# A minibinder on the surface of uracil phosphoribosyltransferase

The starting design is a helical minibinder of 94 residues that lies against uracil phosphoribosyltransferase from Campylobacter jejuni. All structures and binding effects described here are predicted by computation, and none has been measured.

Target sequence: MKNIHCINHPLIEHKLGILRAKETKPFQFRMLIDEISSFLLFEASKDFSLKEIEISTPIQKTTVKKLDEKIMICPILRAALGMLESVFKMIPDASVGFLGFVRNEETLKADFYFQKLPKDAKKRTAIVIDPMFATGGTAIEACNFLKSQGVKKIKFISILAAPQGLKKFSQMHDDVEVFVACIDEGLNEKGYIIPGLGDAGDRVFNTL

Starting binder sequence: SEQDKLVAKALALATPAGRELVKRLVEVGKQAVKEGKTQGETFLAALRAIREAHAEHPDDPNLKVFFSNGPPPEEALKFEIAIYDLIQNPAESQ

Structure prediction before any mutation:
């Protein structure tokens, strides 16, 4: 799967270990997921377009580079809301596109309940963010929707992924680059990533 | 204005705590325009307001919905959607 990038780094592995532990409290969990998201965005942004502009330092005029890429951050509601602090600090001019899915507990499929993009969405590179890339169903539907709205460049960021979901997704969207911190062993019968970290939404929001 | 319509829609769906959140979000948008904040900075301020409102009223259906797993009650979902519409379309110049 040429579009799948698992980012291998000692700091990410260290932080993932803490993130996975059931004893990690919600404050620390939120801090770690945000930090890992920033590393993944750093990798996902390597091919962003630049343009030259002229500036003055305190010493002299010089030419510097500025982003020439319009960005839309698309969090998969609701758990991805915990991944946004560093992302918007890194790209403060980014707009937001809301993608709301609920998981059908019987079918394990994603049911779309809300989507709202900025009016200029088709002119933007979409960065879709979801902490867990499990069955791939949500990711496939999110990218189907974005493409139907004329979005031409899509990247996907997740903390953990299952191989089964990544394979299914790549069959449908091999033009979407996916950046993950770890590819885990697989899915359990309930569609949870194993060994995983539990429910990312519950851990981010301290629910249950 | 378009923002006024979004505010009215959210208020029509709001519990007392939900109404307080809507007021805070309007203020976030006004402050963002006044200070020249970016879209990202404004959005993060809105998320903080939602989190803080929930911490003050953790069982309120208008606030609980933003932090729940599984299908919310229909009225809470309508409020959630109205809030997302509001914060995606921050204060307009008037």
């Amino acid at each position: 799967m040429k579009n799948i990038h698992c980012i291998n780094h000692p700091l990410i592995e260290h932080k993932l270990g803490i993130l996975r532990a059931k004893e990690t409290k919600p404050f620390q969990f939120r801090m770690l997921i945000d930090e890992i998201s920033s590393f993944l965005l750093f990798e996902a942004s390597k091919d962003f377009s630049l343009k030259e502009i002229e500036i003055s330092t305190p010493i002299q005029k010089t030419t510097v580079k500025k982003l020439d890429e319009k960005i839309m951050i698309c969090p998969i509601l609701r758990a991805a809301l915990g991944m946004l602090e560093s992302v918007f600090k890194m790209i403060p001019d980014a707009s937001v596109g809301f993608l709301g899915f609920v998981r059908n507990e019987e079918t394990l499929k994603a049911d779309f309940y809300f989507q709202k993009l900025p009016k200029d969405a088709k002119k933007r590179t979409a960065i879709v963010i979801d902490p867990m890339f499990a069955t791939g169903g949500t990711a496939i539907e999110a990218c189907n929707f974005l493409k139907s709205q004329g979005v031409k460049k899509i990247k996907f960021i997740s903390i953990l992924a299952a191989p089964q979901g990544l394979k299914k997704f790549s069959q449908m969207h091999d033009d979407v680059e996916v950046f993950v911190a770890c590819i885990d062993e697989g899915l359990n019968e309930k569609g949870y990533i194993i060994p995983g970290l539990g429910d990312a939404g519950d851990r981010v929001f301290n629910t249950l | 204005s378009e923002q006024d319509k979004l505010v009215a829609k959210a208020l029509a769906l709001a519990t007392p705590a939900g109404r307080e959140l809507v007021k805070r979000l309007v203020e976030v948008g006004k402050q963002a325009v006044k200070e020249g904040k970016t879209q990202g900075e404004t959005f993060l301020a809105a998320l903080r307001a939602i989190r803080e409102a929930h911490a003050e009223h953790p069982d309120d259906p208008n606030l609980k919905v933003f932090f729940s797993n599984g299908p919310p009650p229909e009225e809470a979902l309508k409020f959630e959607i109205a809030i997302y519409d509001l914060i995606q379309n921050p204060a307009e110049s008037q």

Binder helix 3 rests against target Leu84, Phe88 and Val96, while helix 5 crosses target Phe98, Tyr113 and Phe114. Helix 4 and the loop after it reach target Arg78, Asp199, Asp202 and Phe205. Each trial is compared with the parent sequence, the best design up to that point.

## Helices 5 and 3

Trial 1 changes binder tyrosine 84 to aspartate in helix 5, where the ring lies against target Leu77, Phe98 and Phe114. The mutation is predicted to weaken binding greatly and is discarded. Aspartate still meets the phenylalanines but no longer reaches target Leu77. Placing a short, charged group among hydrophobic side chains probably strips it of water with little compensation.

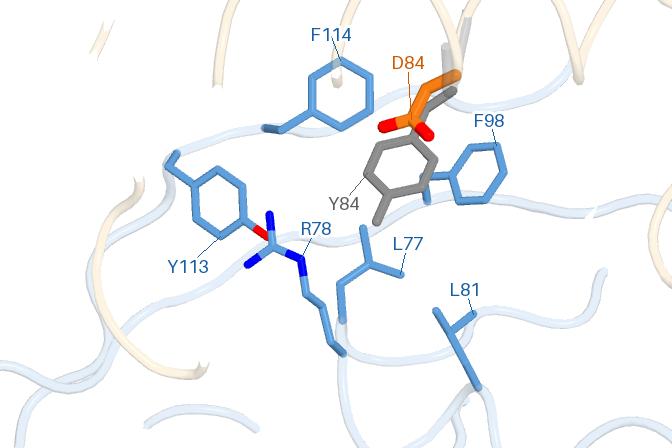
Binder tyrosine 84 to aspartate, with the old side chain gray, the new one orange, and target residues including Leu77, Phe98 and Phe114 blue. Each close-up shows one of several predicted models, with close polar atoms joined by dashes; the description keeps to bonds found in a majority of the models.

Trial 2 changes binder leucine 44 to lysine in helix 3, where leucine touches target Glu85 and Phe88. The modelled interaction gets slightly weaker, so leucine stays. Lysine remains beside target Glu85 without forming a salt bridge and loses Phe88, which suggests that the nonpolar contact is worth more than a nearby opposite charge.

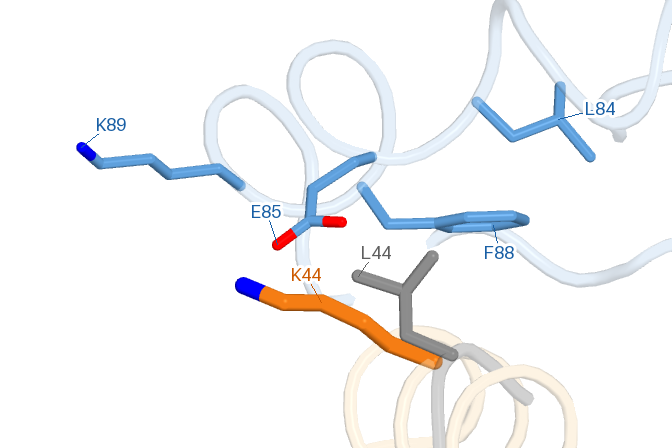
Binder leucine 44 to lysine, with target Leu84, Glu85, Phe88 and Lys89.

Trial 3 changes binder arginine 51 to threonine, at a helix 3 position with no persistent target contact. The mutation is predicted to be tolerated but brings no gain and is not kept. Threonine does not engage the target either, which probably explains the indifference.

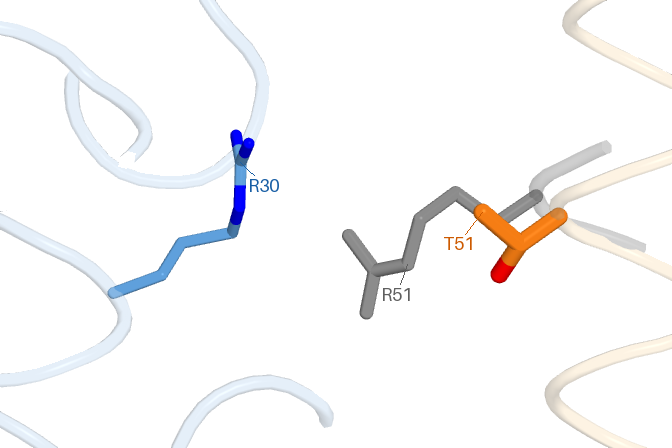
Binder arginine 51 to threonine, with target Arg30.

## Helix 5 and the loop before it

Trial 4 changes binder asparagine 69 to glycine. This loop asparagine hydrogen bonds to target Asp199 and Asp202. Predicted binding is essentially unchanged, and the parent sequence stands. Glycine only grazes target Arg78 and Val102, while binder Pro71 settles against Val102. The lost hydrogen bonds may be worth little because water competes for them, or the new packing may compensate.

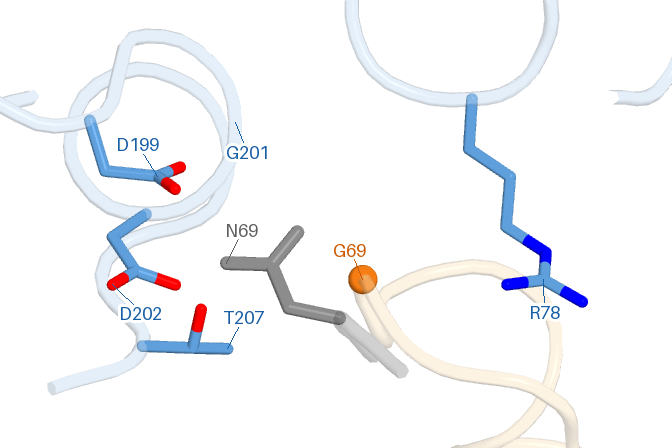
Binder asparagine 69 to glycine, with target Arg78, Asp199 and Asp202.

Trial 5 changes binder glutamine 88 to tryptophan in helix 5. Glutamine hydrogen bonds to the backbone of target Val96 and Lys116 and rests against Phe98 and Lys116. The variant underperforms in silico and is dropped. Tryptophan contacts target Ser95, Val96 and Phe98 and keeps a hydrogen bond to Val96, but the bond to Lys116 now comes from the binder backbone. Binder Gln39, Gly40 and Phe43 also lose contacts, so the bulky ring may disturb the seating of helix 3.

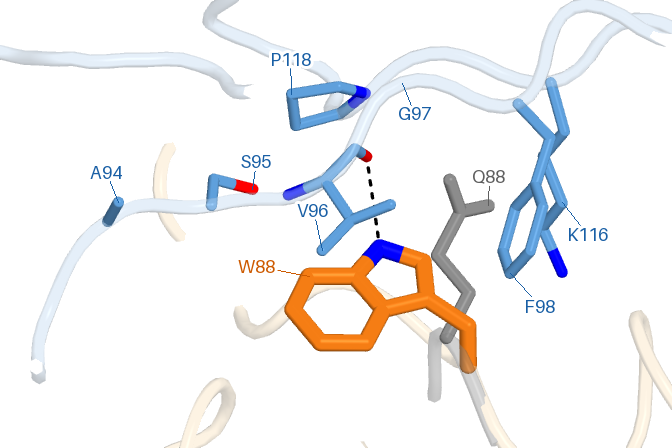
Binder glutamine 88 to tryptophan, with target Ser95, Val96, Phe98 and Lys116.

Trial 6 changes binder proline 72 to glutamine, at a loop position that just brushes target Arg78. The mutation is predicted to strengthen binding and enters the parent sequence. Glutamine makes equally faint contact with Arg78, so direct contacts do not explain the gain. One possibility is that removing proline's backbone constraint lets the loop sit more comfortably.

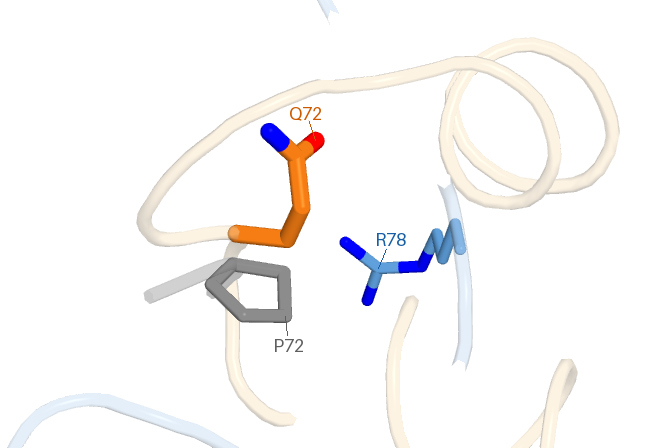
Binder proline 72 to glutamine, with target Arg78.

Trial 7 combines binder glutamine 72 to proline with aspartate 85 to glutamate. The glutamine skims target Arg78, while the aspartate, in helix 5, touches target Phe114 and forms a salt bridge with Lys116. The modelled interaction stays about level, and the pair is not adopted. Proline now lies against Arg78, and glutamate keeps Phe114 but loses the salt bridge. Since proline was the poorer residue in trial 6, opposing effects may be cancelling.

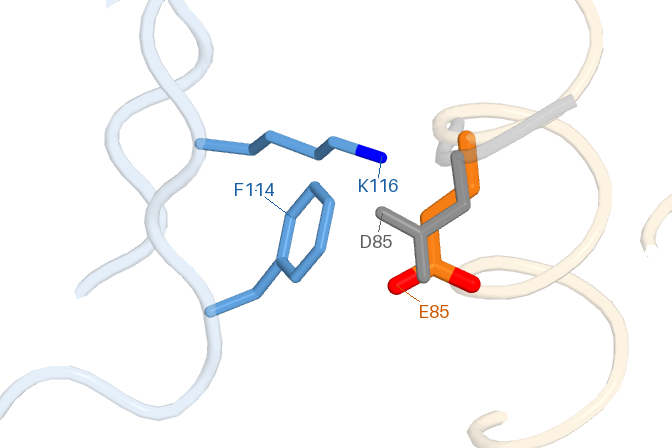
Binder aspartate 85 to glutamate, with target Phe114 and Lys116.

Trial 8 changes binder glutamine 88 to valine, replacing the amide that links the backbone of target Val96 and Lys116. This is predicted to be damaging, so glutamine remains. Valine still touches target Phe98 and Lys116, but its side chain cannot hydrogen bond. Packing alone appears insufficient here.

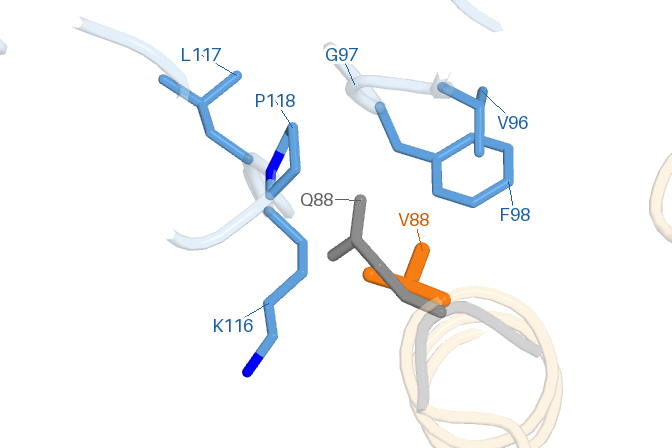
Binder glutamine 88 to valine, with target Val96, Phe98 and Lys116.

Trial 9 changes binder isoleucine 81 to valine, where helix 5 meets target Tyr113 and Phe114. Predicted binding hardly moves, and isoleucine is retained. Valine reaches the same aromatic residues, so the extra carbon of isoleucine seems dispensable.

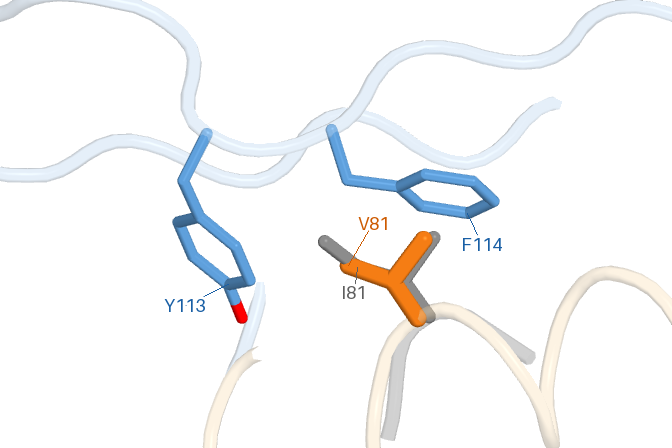
Binder isoleucine 81 to valine, with target Tyr113 and Phe114.

Trial 10 changes binder glutamine 88 to tyrosine, again replacing the residue that bonds to target Val96 and Lys116. The modelled interaction gets weaker, and the mutation is set aside. Tyrosine hydrogen bonds to the backbone of target Val96 and Leu117 and lies against Phe98, Lys116, Leu117 and Pro118. Wider contact is evidently not enough. Tryptophan, valine and tyrosine all lack glutamine's side-chain bond to the Lys116 backbone, a plausible shared cause.

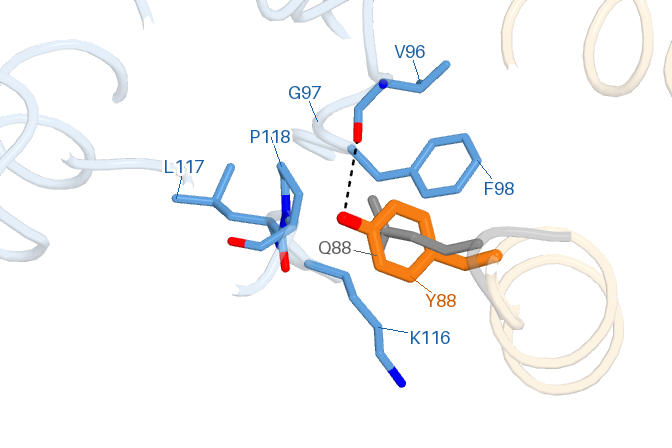
Binder glutamine 88 to tyrosine, with target Val96, Phe98, Lys116, Leu117 and Pro118.

## Around target Pro92, Phe98 and Phe205

Trial 11 changes binder threonine 38 to serine, just before helix 3. Threonine hydrogen bonds to the backbone of target Pro92 and touches Pro92 and Asp93. The variant roughly matches the parent sequence in silico and is not carried forward. Serine loses Asp93 but preserves the interactions with Pro92, suggesting that threonine's methyl group adds little.

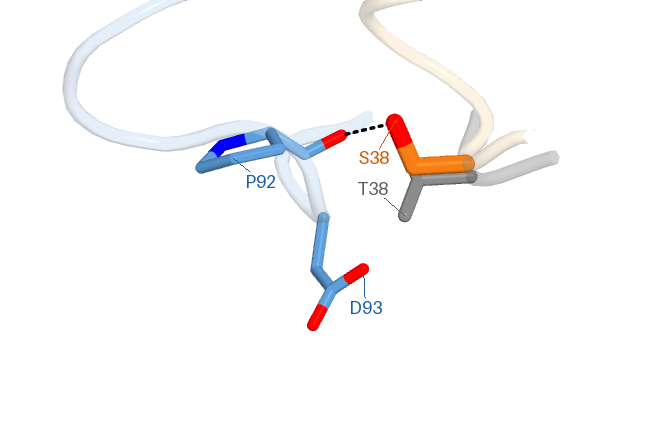
Binder threonine 38 to serine, with target Pro92 and Asp93.

Trial 12 pairs binder threonine 38 to serine with tyrosine 84 to leucine. The threonine sits on target Pro92 and Asp93, and the tyrosine on target Leu77, Phe98 and Phe114. Together the mutations are predicted to be tolerated, without displacing the parent sequence. Serine again holds Pro92, and leucine keeps the phenylalanines. Both leucine and the aspartate of trial 1 lose target Leu77, so aspartate's large penalty more likely reflects its charge than that missing contact.

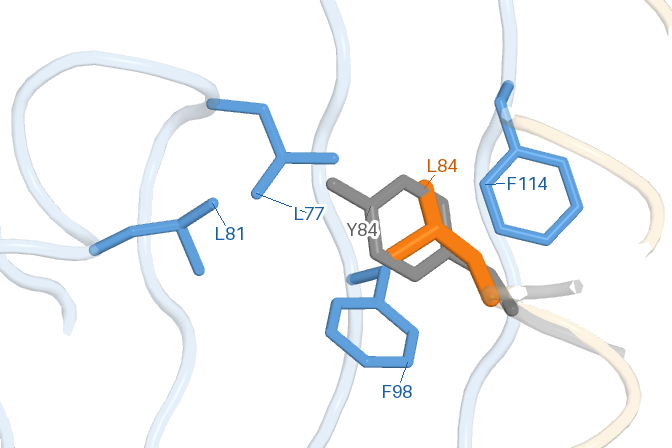
Binder tyrosine 84 to leucine, with target Leu77, Leu81, Phe98 and Phe114.

Trial 13 changes binder phenylalanine 67 to threonine, where helix 4 leans on target Phe205. The modelled interaction is about as strong as before, and phenylalanine stays. Threonine also reaches Phe205, so this contact does not seem to require an aromatic partner.

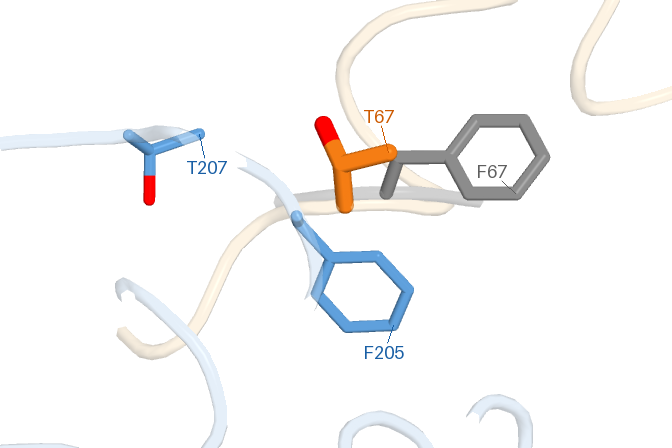
Binder phenylalanine 67 to threonine, with target Phe205 and Thr207.

## The charged contacts and target Tyr113

Trial 14 changes binder aspartate 85 to glutamate alone, with Gln72 in place. The aspartate contacts target Phe114 and pairs with Lys116. The mutation is predicted to be slightly advantageous and joins the parent sequence. Glutamate keeps Phe114 and gives up the salt bridge, while binder Arg48 gains one with target Glu85 and binder Glu80 packs against target Arg78. The local contacts do not explain the gain, which may come from a small shift in seating. The result fits the idea that restoring proline masked a modest benefit in trial 7.

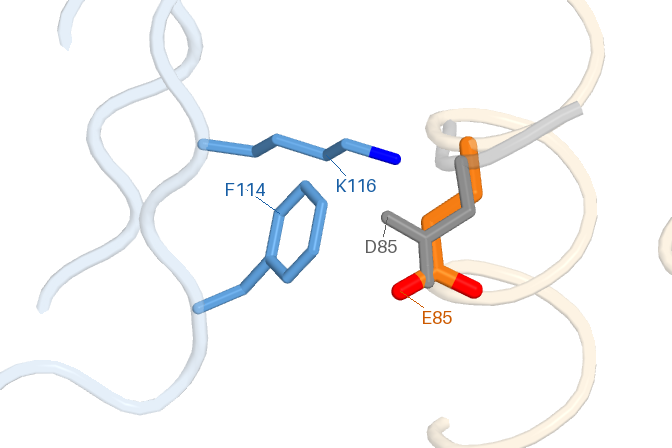
Binder aspartate 85 to glutamate, with target Phe114 and Lys116.

Trial 15 changes binder arginine 48 to glutamate, reversing the charge of the helix 3 residue paired with target Glu85. Predicted binding is much the same, and arginine is retained. The new glutamate has no lasting target contact, while binder Gly40 gains a backbone hydrogen bond to target Ala94. The salt bridge may contribute little, as is common at protein surfaces, or adjustments elsewhere may offset its loss.

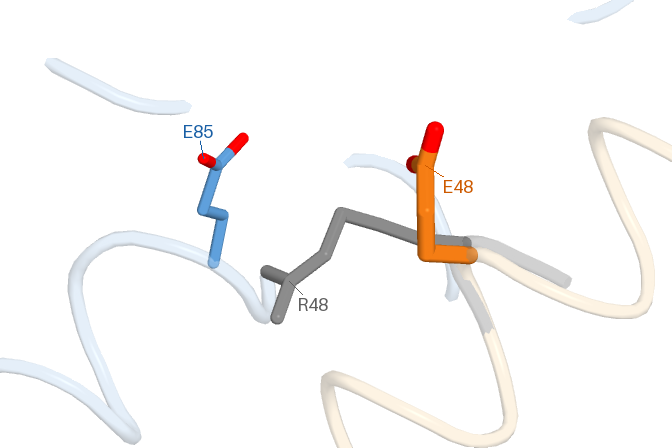
Binder arginine 48 to glutamate, with target Glu85.

Trial 16 combines binder leucine 77 to glutamine with proline 90 to leucine, both in helix 5. The original leucine lightly brushes target Arg78 and Tyr113, and the proline makes no stable contact. The variant slightly outperforms the parent sequence in silico and replaces it. Binder Gln77 rests against target Tyr113, the backbone of binder Gly70 bonds to target Arg78, and binder Leu90 finds no steady partner. Closer contact with Tyr113 or a more regular helix without proline could help, but neither mutation can be credited separately.

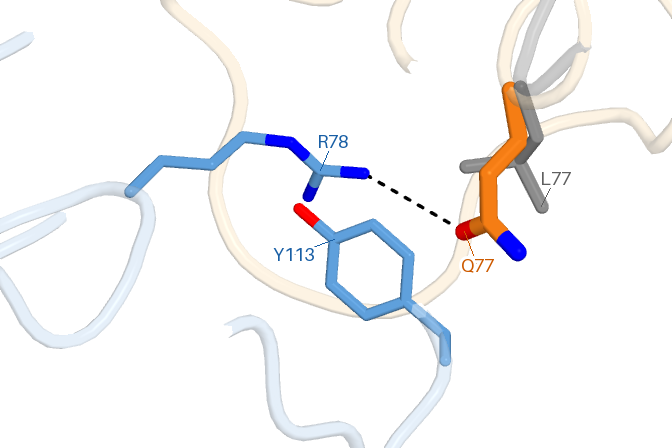
Binder leucine 77 to glutamine, with target Arg78 and Tyr113.

Trial 17 combines binder glutamine 72 to proline with glutamine 77 to leucine. The former glutamine grazes target Arg78, and the latter lies on target Tyr113. The pair is predicted to weaken binding and is rejected. Proline presses against Arg78 and leucine still meets Tyr113, but binder Glu80 and Ile81 lose their contacts with that tyrosine, including a hydrogen bond from Glu80. This loosening may account for the decline. Earlier trials make proline a suspect, though this one cannot divide the effect between the mutations.

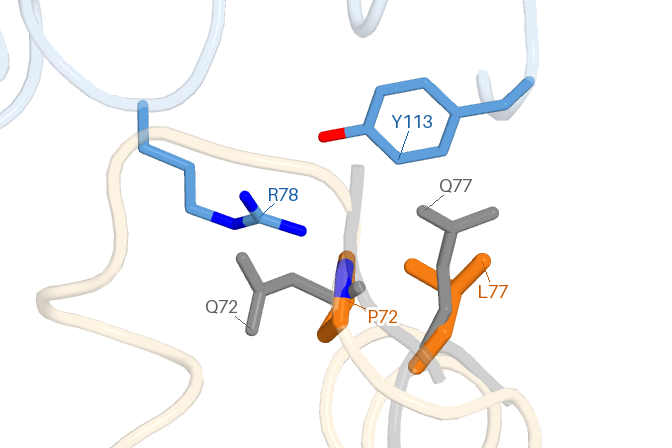
Binder glutamine 77 to leucine and glutamine 72 to proline, with target Arg78 and Tyr113.

## The whole interface

The best design comes from trial 16 and is predicted to bind far more strongly than the starting design. It carries the binder mutations proline 72 to glutamine, leucine 77 to glutamine, aspartate 85 to glutamate and proline 90 to leucine.

Final binder sequence: SEQDKLVAKALALATPAGRELVKRLVEVGKQAVKEGKTQGETFLAALRAIREAHAEHPDDPNLKVFFSNGPQPEEAQKFEIAIYELIQNLAESQ

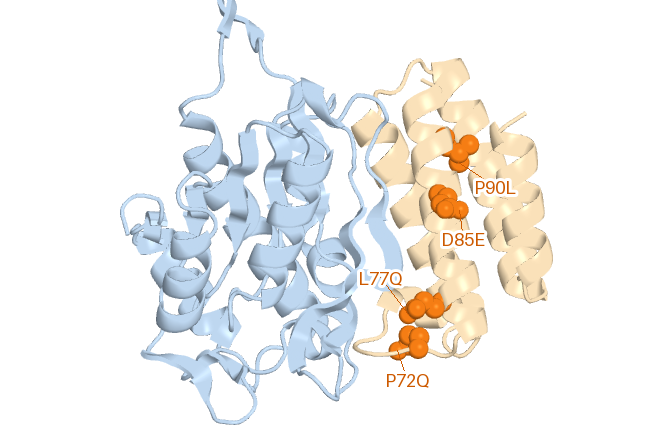
The whole final complex, with the target pale blue, the binder pale orange and the side chains that differ from the start as orange spheres.

The predictions favor a binder that covers the target's hydrophobic surface and hydrogen bonds to the backbone beside it. Binder position 84 calls for a sizeable, largely nonpolar side chain against target Phe98 and Phe114, either tyrosine or apparently leucine. At binder position 88, glutamine is preferred, probably because it bridges the backbone of target Val96 and Lys116. Leucine is mildly favored over lysine at binder position 44, against target Phe88. Binder Phe43 on the hydrophobic patch and binder Glu80 between target Arg78 and Tyr113 also look central, although neither was mutated.

Elsewhere on the binder, the predictions favor glutamine over proline at 72 and, slightly, glutamate at 85 and the combination of Gln77 with Leu90. Smaller side chains that preserve the main contacts are tolerated at 38, 67 and 81, and the substitutions tried at 48, 51 and 69 make little difference. The choices to avoid, on these predictions, are a negative charge at 84, a bulky aromatic or purely nonpolar replacement at 88, and proline at 72.